# Fitting a minibinder to a putative redox protein

The starting design is a 74-residue minibinder that lays its β-strands against helices of a putative redox protein from Pseudomonadota.

Target sequence: MNSSVVCCDRGSSAISRLSIPPVCASIAGYLLRYSSRRTQDESNHRLDRPSGSGHSVQMDGPPDHGGENLGPRPMEMLLMGLGGCSSFDVMNILKKGRQDVTACHTELEAERADAVPSVFTKIHLHFVVTGHNLKEKQVQRAVSLSAEKYCSASIMLENAGVEITHSHEIREAD

Starting binder sequence: MRALLGEPFERETEEGPLRADGFEDDDGDTFAMAEVDGQDSSMVDVDVDVDTLDPEAIADRLVEAVLAELRARR

Predicted starting complex, target first:
């Protein structure tokens, strides 16, 4: 099962878009590491238990605000979580519906309020679903069910007032 | 996407316990999402007149369609 997330957030209030080449990712198989250590000993210890599932993620900031651009921004991590949550649901729904799906990745576009705090106001989820002979109607239903009903992250953000929209495209696998 | 019923529902069937929900997609076509005996998930097209049927009749139609799909798989 393969899925991935592509996030774009380049500004506070403008429609911001950062497209990066999609990478094939399994939600169950992807590992991002967060570490706040500065020594070898602390690194080894923290890598053992950085989260409940035992994984860590490296985050960073842009160079002109004290970061080194070595990982996703904190607000990008929220978008990556949303994309991952919803892609996992899409993959699961299609697999259980007997569709030969091989991968799903999401490309996200987000808008943030021109205010402090600069909360998300709009998020668009574009699902790229890859497989063999996928039925268009089943993919459309899976995407809609995930984004509108089953994805906890999507529901939580909508309840907070974020406008969430979605689209999809289907790719034939080799 | 619109829910046909307010919540998922459960039925005992000859194929085992069934848990299902019904939806109308963006094209106006109705379908069921179901799981039977905790294992057999399906997305099944259902021809349901949501304007004339009460919720129990809608649920009956969803169950009928899901069971027919399961039998067709054998």
């Amino acid at each position: 099962m393969n899925s991935s997330v592509v996030c774009c957030d380049r500004g506070s209030s403008a429609i911001s878009r950062l497209s990066i080449p999609p990478v094939c990712a399994s939600i169950a198989g992807y590992l991002l590491r967060y570490s706040s250590r500065r020594t070898q000993d602390e690194s080894n210890h923290r890598l053992d238990r950085p989260s409940g599932s035992g994984h860590s993620v490296q985050m960073d900031g842009p160079p002109d605000h004290g970061g080194e651009n070595l990982g996703p921004r904190p607000m990008e991590m929220l978008l990556m979580g949303l994309g991952g949550c919803s892609s996992f649901d899409v993959m699961n729904i299609l697999k259980k519906g007997r569709q030969d799906v091989t991968a799903c990745h999401t490309e996200l576009e987000a808008e943030r309020a021109d205010a402090v705090p600069s909360v998300f106001t709009k998020i668009h989820l574009h699902f790229v679903v890859t497989g063999h002979n996928l039925k268009e109607k089943q993919v459309q239903r899976a995407v809609s069910l995930s984004a509108e009903k089953y994805c906890s992250a999507s529901i939580m953000l909508e309840n907070a007032g974020v406008e969430i929209t979605h689209s999809h495209e289907i790719r034939e696998a080799d | 996407m619109r829910a046909l019923l307010g919540e998922p529902f459960e039925r005992e069937t000859e194929e085992g316990p069934l848990r299902a929900d019904g939806f109308e997609d963006d094209d106006g076509d109705t379908f069921a999402m179901a799981e039977v005996d905790g294992q057999d998930s399906s997305m099944v097209d259902v021809d349901v007149d949501v304007d004339t049927l009460d919720p129990e009749a809608i649920a009956d139609r969803l169950v009928e369609a899901v069971l027919a799909e399961l039998r067709a798989r054998r």

The binder's Met1, Phe23, Phe31 and Met33 gather around the target's Leu145. Nearby, binder aspartates 25, 27, 29 and 45 form salt bridges with the target's Lys137, Arg141 or both.

All structures and outcomes here are a model's predictions, not laboratory measurements. Each candidate makes substitutions in the binder and is compared with the current lead, the best design so far.

## 1. Is Glu24→Gln predicted to improve on the starting design?

Result: Yes, an improvement, and it becomes the current lead.

Neither side chain at this strand 2 position keeps steady contact with the target. Elsewhere, binder Phe23 reaches target Tyr150, Met43 reaches Ala142, and Ser42 replaces Ser41 against Lys96. Removing a charge from this acidic binder may help it settle, but any effect appears indirect.

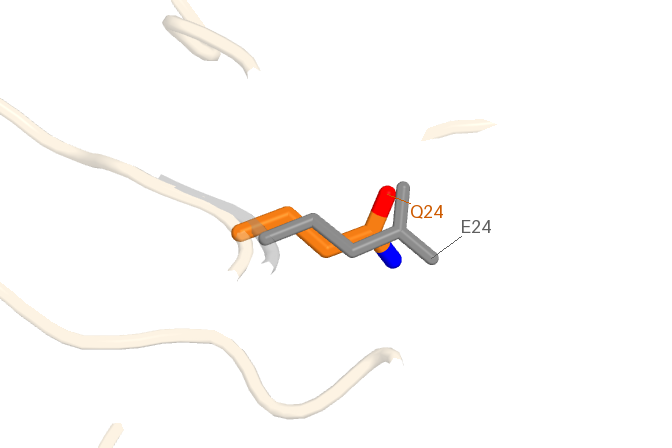
Glu24→Gln, with the old side chain gray and the new one orange; target residues, blue in these close-ups, are too distant to appear. Only one of the repeated predictions is pictured each time, with dashes for its possible hydrogen bonds; only those that persist from model to model count as bonds in the text.

## 2. Does Phe31→Met improve predicted recognition of the target?

Result: No, it worsens sharply.

On strand 3, Phe31 rests against the target's Arg141 and Leu145. Methionine keeps only Arg141, and binder Met43 loses touch with Arg141 and Ala142. New contacts with target Ile93 and Lys149 do not compensate. A flexible chain probably cannot replace the ring's broad, flat surface.

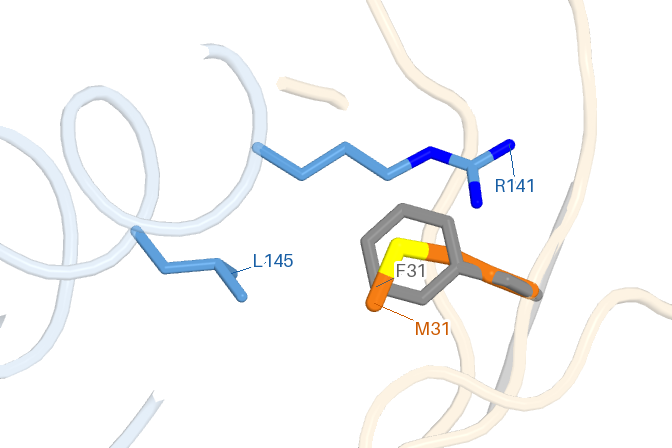
Phe31→Met beside target Arg141 and Leu145.

## 3. Does Asp29→Tyr make the modelled binding stronger?

Result: No, much weaker.

Asp29, on strand 3, forms a salt bridge with the target's Lys137. Tyrosine only grazes Lys137 and Arg141, and a new bridge from binder Glu35 to target Lys96 does not rescue it. This positive patch seems to favor a compact negative partner.

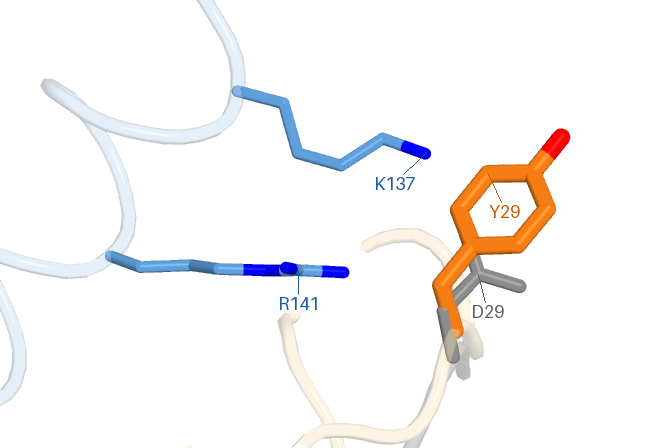
Asp29→Tyr beside target Lys137 and Arg141.

## 4. After Ser42→Tyr, is the binder expected to hold more or less tightly?

Result: Less tightly, it seems.

Ser42, on strand 4, nestles against the target's Lys96, which tyrosine hardly reaches. Binder Ser41 picks up that lysine, but Asp40 loses it. The large ring may fit poorly where the strand runs close to the target.

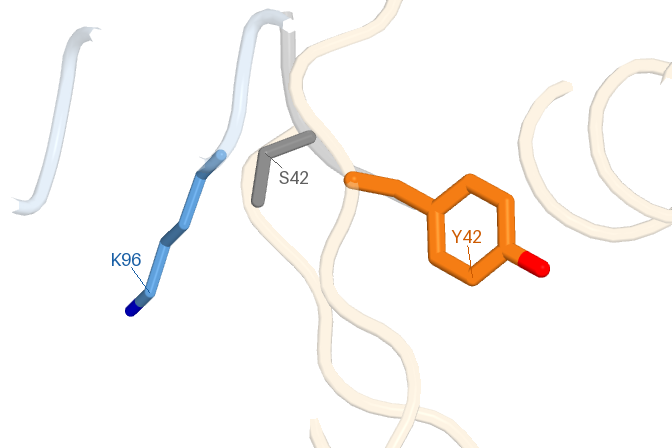
Ser42→Tyr beside target Lys96.

## 5. What do Phe31→His and Arg73→Val together do to predicted binding?

Result: They weaken it greatly.

Before the change, Phe31 covers target Arg141 and Leu145, while Arg73, on the binder's helix, touches the like-charged target Arg98. Afterward, the model cannot place the binder reliably, so new contacts are unknown. Polar histidine may suit Leu145 poorly, but the two effects cannot be separated.

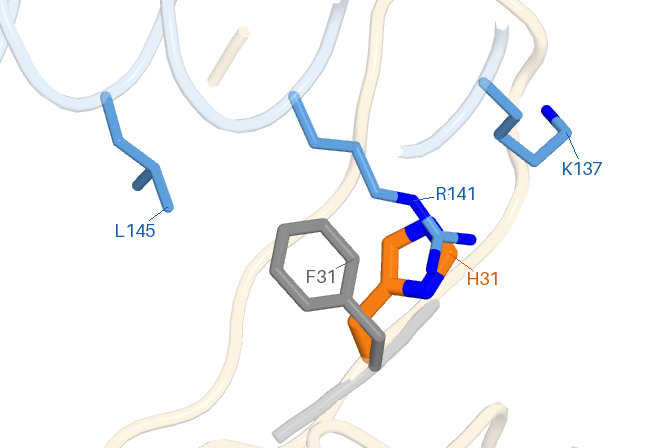
Phe31→His, laid onto the earlier design's pose, with target Lys137, Arg141 and Leu145.

## 6. What binding outcome is expected for Glu69→Ala?

Result: Likely weaker than the current lead.

This helix position has no lasting target contact as glutamate or alanine. Binder Phe23 loses its contact with target Tyr150, but the contacts offer no clear link to the substitution.

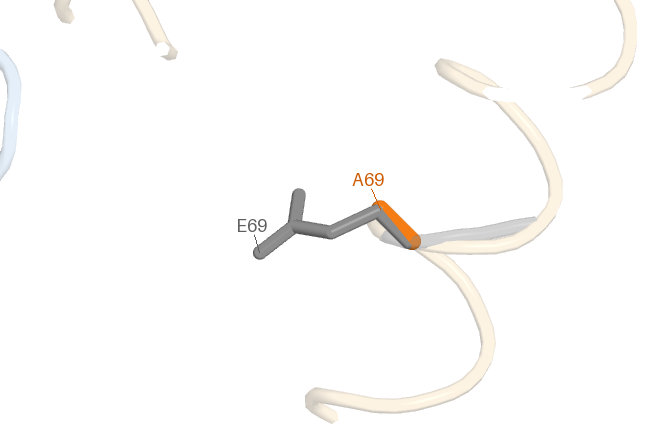
Glu69→Ala, with the old binder laid onto the new pose and no target residue near enough to draw.

## 7. Is Ala3→Ser predicted to beat the current lead?

Result: Yes, and it joins Gln24 in the new lead.

In the binder's opening loop, alanine and serine both just brush the target's Lys149. Serine adds a hydroxyl, but no new interaction appears, leaving the gain unexplained.

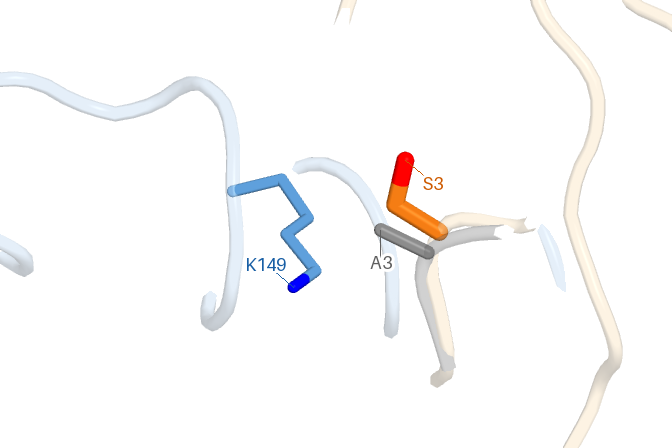
Ala3→Ser beside target Lys149.

## 8. Does Asp27→Glu give better computed recognition?

Result: No, recognition worsens.

Both acids form a salt bridge from this binder loop to the target's Lys137, so the contacts do not account for the loss. Glutamate is longer and more flexible, and may cost more to hold in place.

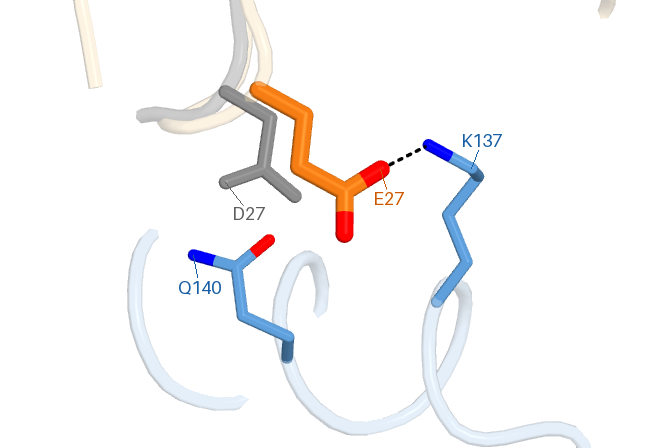
Asp27→Glu beside target Lys137 and Gln140.

## 9. Does Phe31→Ile raise predicted affinity?

Result: No, it falls steeply.

Like methionine, isoleucine keeps target Arg141 but loses Leu145. Binder Met43 also loses target Gln138 and Arg141, although Phe23 gains Lys149. Being hydrophobic appears insufficient at this strand 3 position, where phenylalanine's shape and reach probably matter.

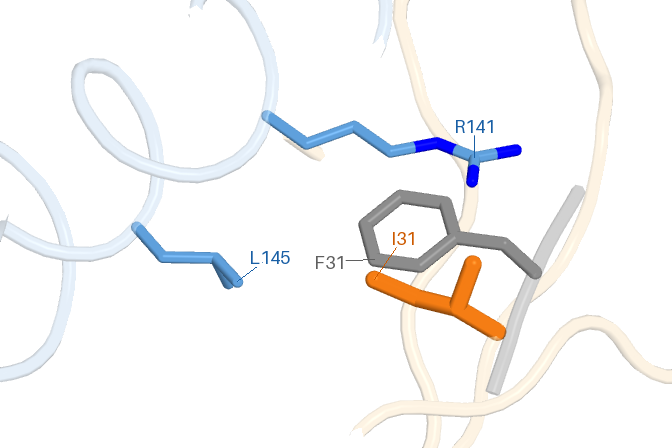
Phe31→Ile beside target Arg141 and Leu145.

## 10. After Phe23→Ile, is the modelled grip tighter or looser?

Result: Much looser, it seems.

From strand 2, Phe23 presses against the target's Leu145. The shorter isoleucine only skims Leu145 and Tyr150. Target Lys149 gains a salt bridge with binder Asp21 but loses Met1. Covering Leu145 is likely worth more than that added charge pair.

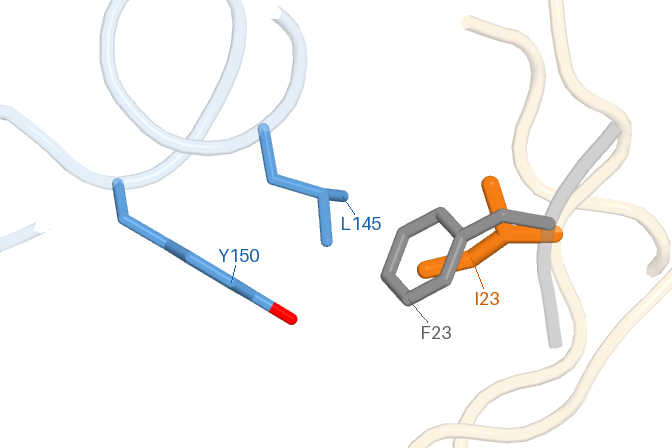
Phe23→Ile beside target Leu145 and Tyr150.

## 11. What do Asp37→Asn and Met43→Gln do to expected binding?

Result: They strengthen it, and both join Ser3 and Gln24 in the current lead.

Loop position 37 has no consistent target contact before or after. On strand 4, Gln43 keeps methionine's contacts with target Gln138 and Arg141, and adds a hydrogen bond to the Gln138 backbone. Binder Ser42 now hydrogen-bonds to the backbone of target Ile93, and Phe23 gains Lys149. These bonds plausibly help, but neither substitution is tested alone, so the credit belongs to the pair.

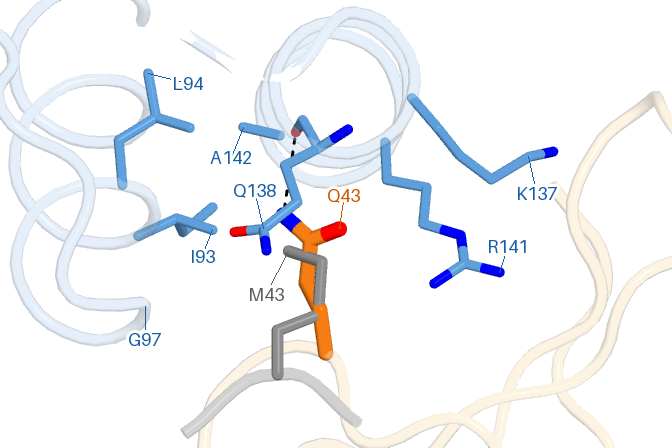
Met43→Gln among target residues including Ile93, Gln138, Arg141 and Ala142.

## 12. How are Phe31→Tyr and Ser42→Glu expected to compare with the current lead?

Result: Binding is likely to be far weaker.

Tyr31 retains target Arg141 but loses Leu145, despite keeping an aromatic ring. Glu42 touches target Gly97, giving up serine's hydrogen bond to Ile93 and its contact with Lys96. Binder Met1 also loses Arg141, and Met33 loses Ile93. Either substitution could be responsible, or both.

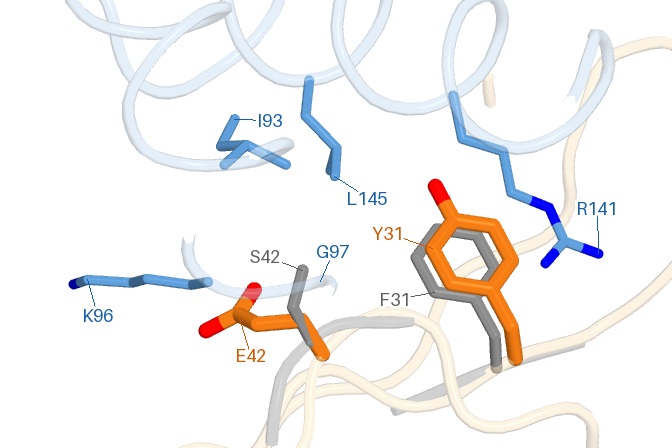
Ser42→Glu and Phe31→Tyr with target Ile93, Lys96, Gly97, Arg141 and Leu145.

## 13. Is Asp40→Ser a predicted improvement?

Result: No, it is roughly equal, and the current lead keeps Asp40.

Both residues lie against the target's Lys96 from strand 4. The aspartate makes no salt bridge there, which may be why its charge seems dispensable.

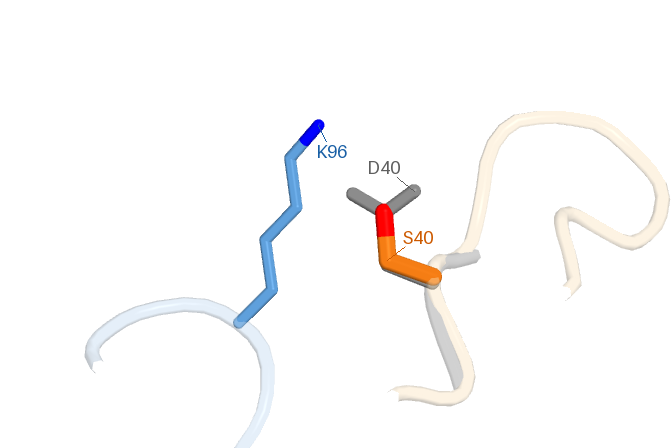
Asp40→Ser beside target Lys96.

## 14. Do Asp27→Tyr and Asp40→Tyr improve modelled recognition?

Result: No, it worsens greatly.

Tyr27 still touches the target's Lys137 but cannot form a salt bridge, and binder Asp25 loses its own bridge to that lysine. Tyr40 keeps the contact with target Lys96. Disrupted charge pairing is a plausible cause, although the substitutions are not tested separately.

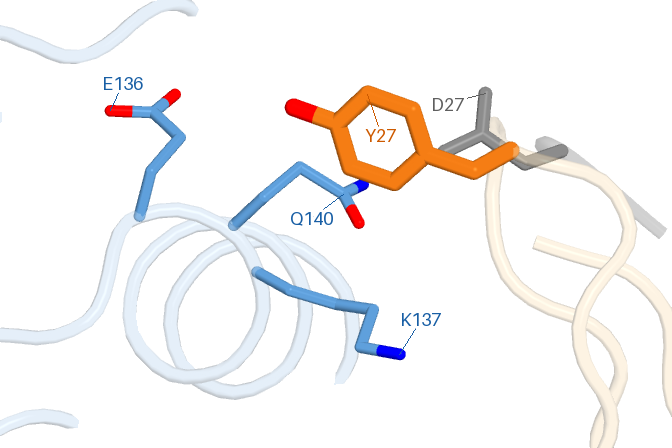
Asp27→Tyr beside target Glu136, Lys137 and Gln140.

## 15. Does Ser42→Asp make predicted binding stronger?

Result: No, far weaker.

Aspartate touches target Gly97 and forms a salt bridge with Arg98, but gives up serine's Lys96 contact and hydrogen bond to the Ile93 backbone. A carboxylate cannot donate that bond. Every replacement tried here is larger than serine and loosens contact with Lys96, suggesting that a small, close-fitting residue matters more than charge.

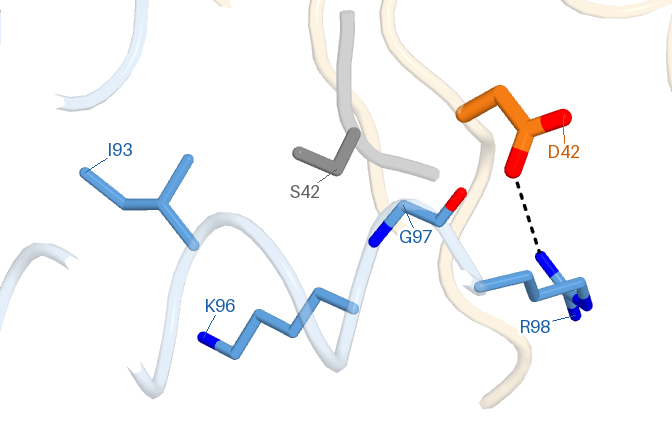
Ser42→Asp with target Ile93, Lys96, Gly97 and Arg98.

## 16. After Gln43→Asp, is the binder predicted to hold more or less tightly?

Result: Less tightly, it seems.

Aspartate still touches target Gln138 and gains a salt bridge with Arg141, but loses the hydrogen bond to the Gln138 backbone. Binder Met33 and Ser42 also lose their respective contact and hydrogen bond with target Ile93. Glutamine's longer reach and hydrogen-donating amide probably suit this site better.

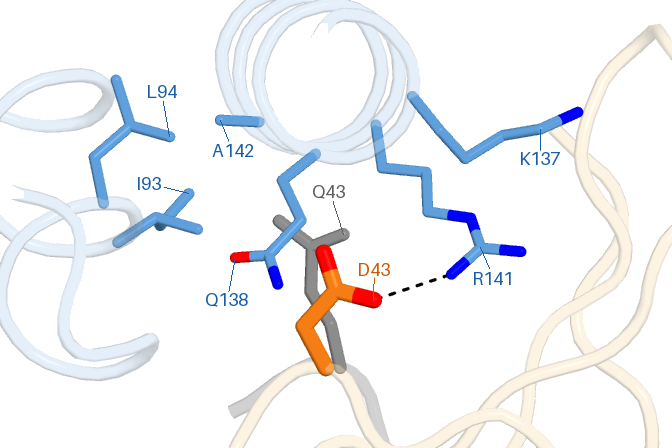
Gln43→Asp among target residues including Ile93, Gln138 and Arg141.

## What this target wants from a binder

The best design overall is candidate 11, carrying Ala3→Ser, Glu24→Gln, Asp37→Asn and Met43→Gln. It is predicted to bind far better than the starting design, with a confidently modelled interface.

Final binder sequence: MRSLLGEPFERETEEGPLRADGFQDDDGDTFAMAEVNGQDSSQVDVDVDVDTLDPEAIADRLVEAVLAELRARR

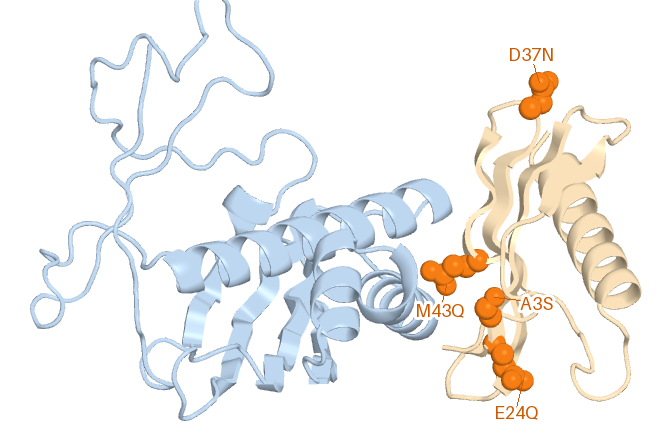
The final complex, with the target pale blue, the binder pale orange and side chains that differ from the start as orange spheres.

The predictions favor hydrophobic cover over the target's Leu145, with phenylalanine at binder positions 23 and 31. Met1 and Met33 complete that patch, though neither is varied here.

Around target Lys137 and Arg141, they favor short acidic side chains, particularly binder Asp27 and Asp29, accompanied by the untested Asp25 and Asp45. On strand 4, they favor neutral hydrogen-bond donors facing the target's backbone: a small Ser42 for Ile93 and a longer Gln43 for Gln138. Position 40 accepts aspartate or serine.

The predictions argue against replacing either phenylalanine, lengthening or neutralizing the acids at 27 and 29, or enlarging position 42. Above all, they discourage trading close packing or a backbone hydrogen bond for a new salt bridge, even on this positively charged surface.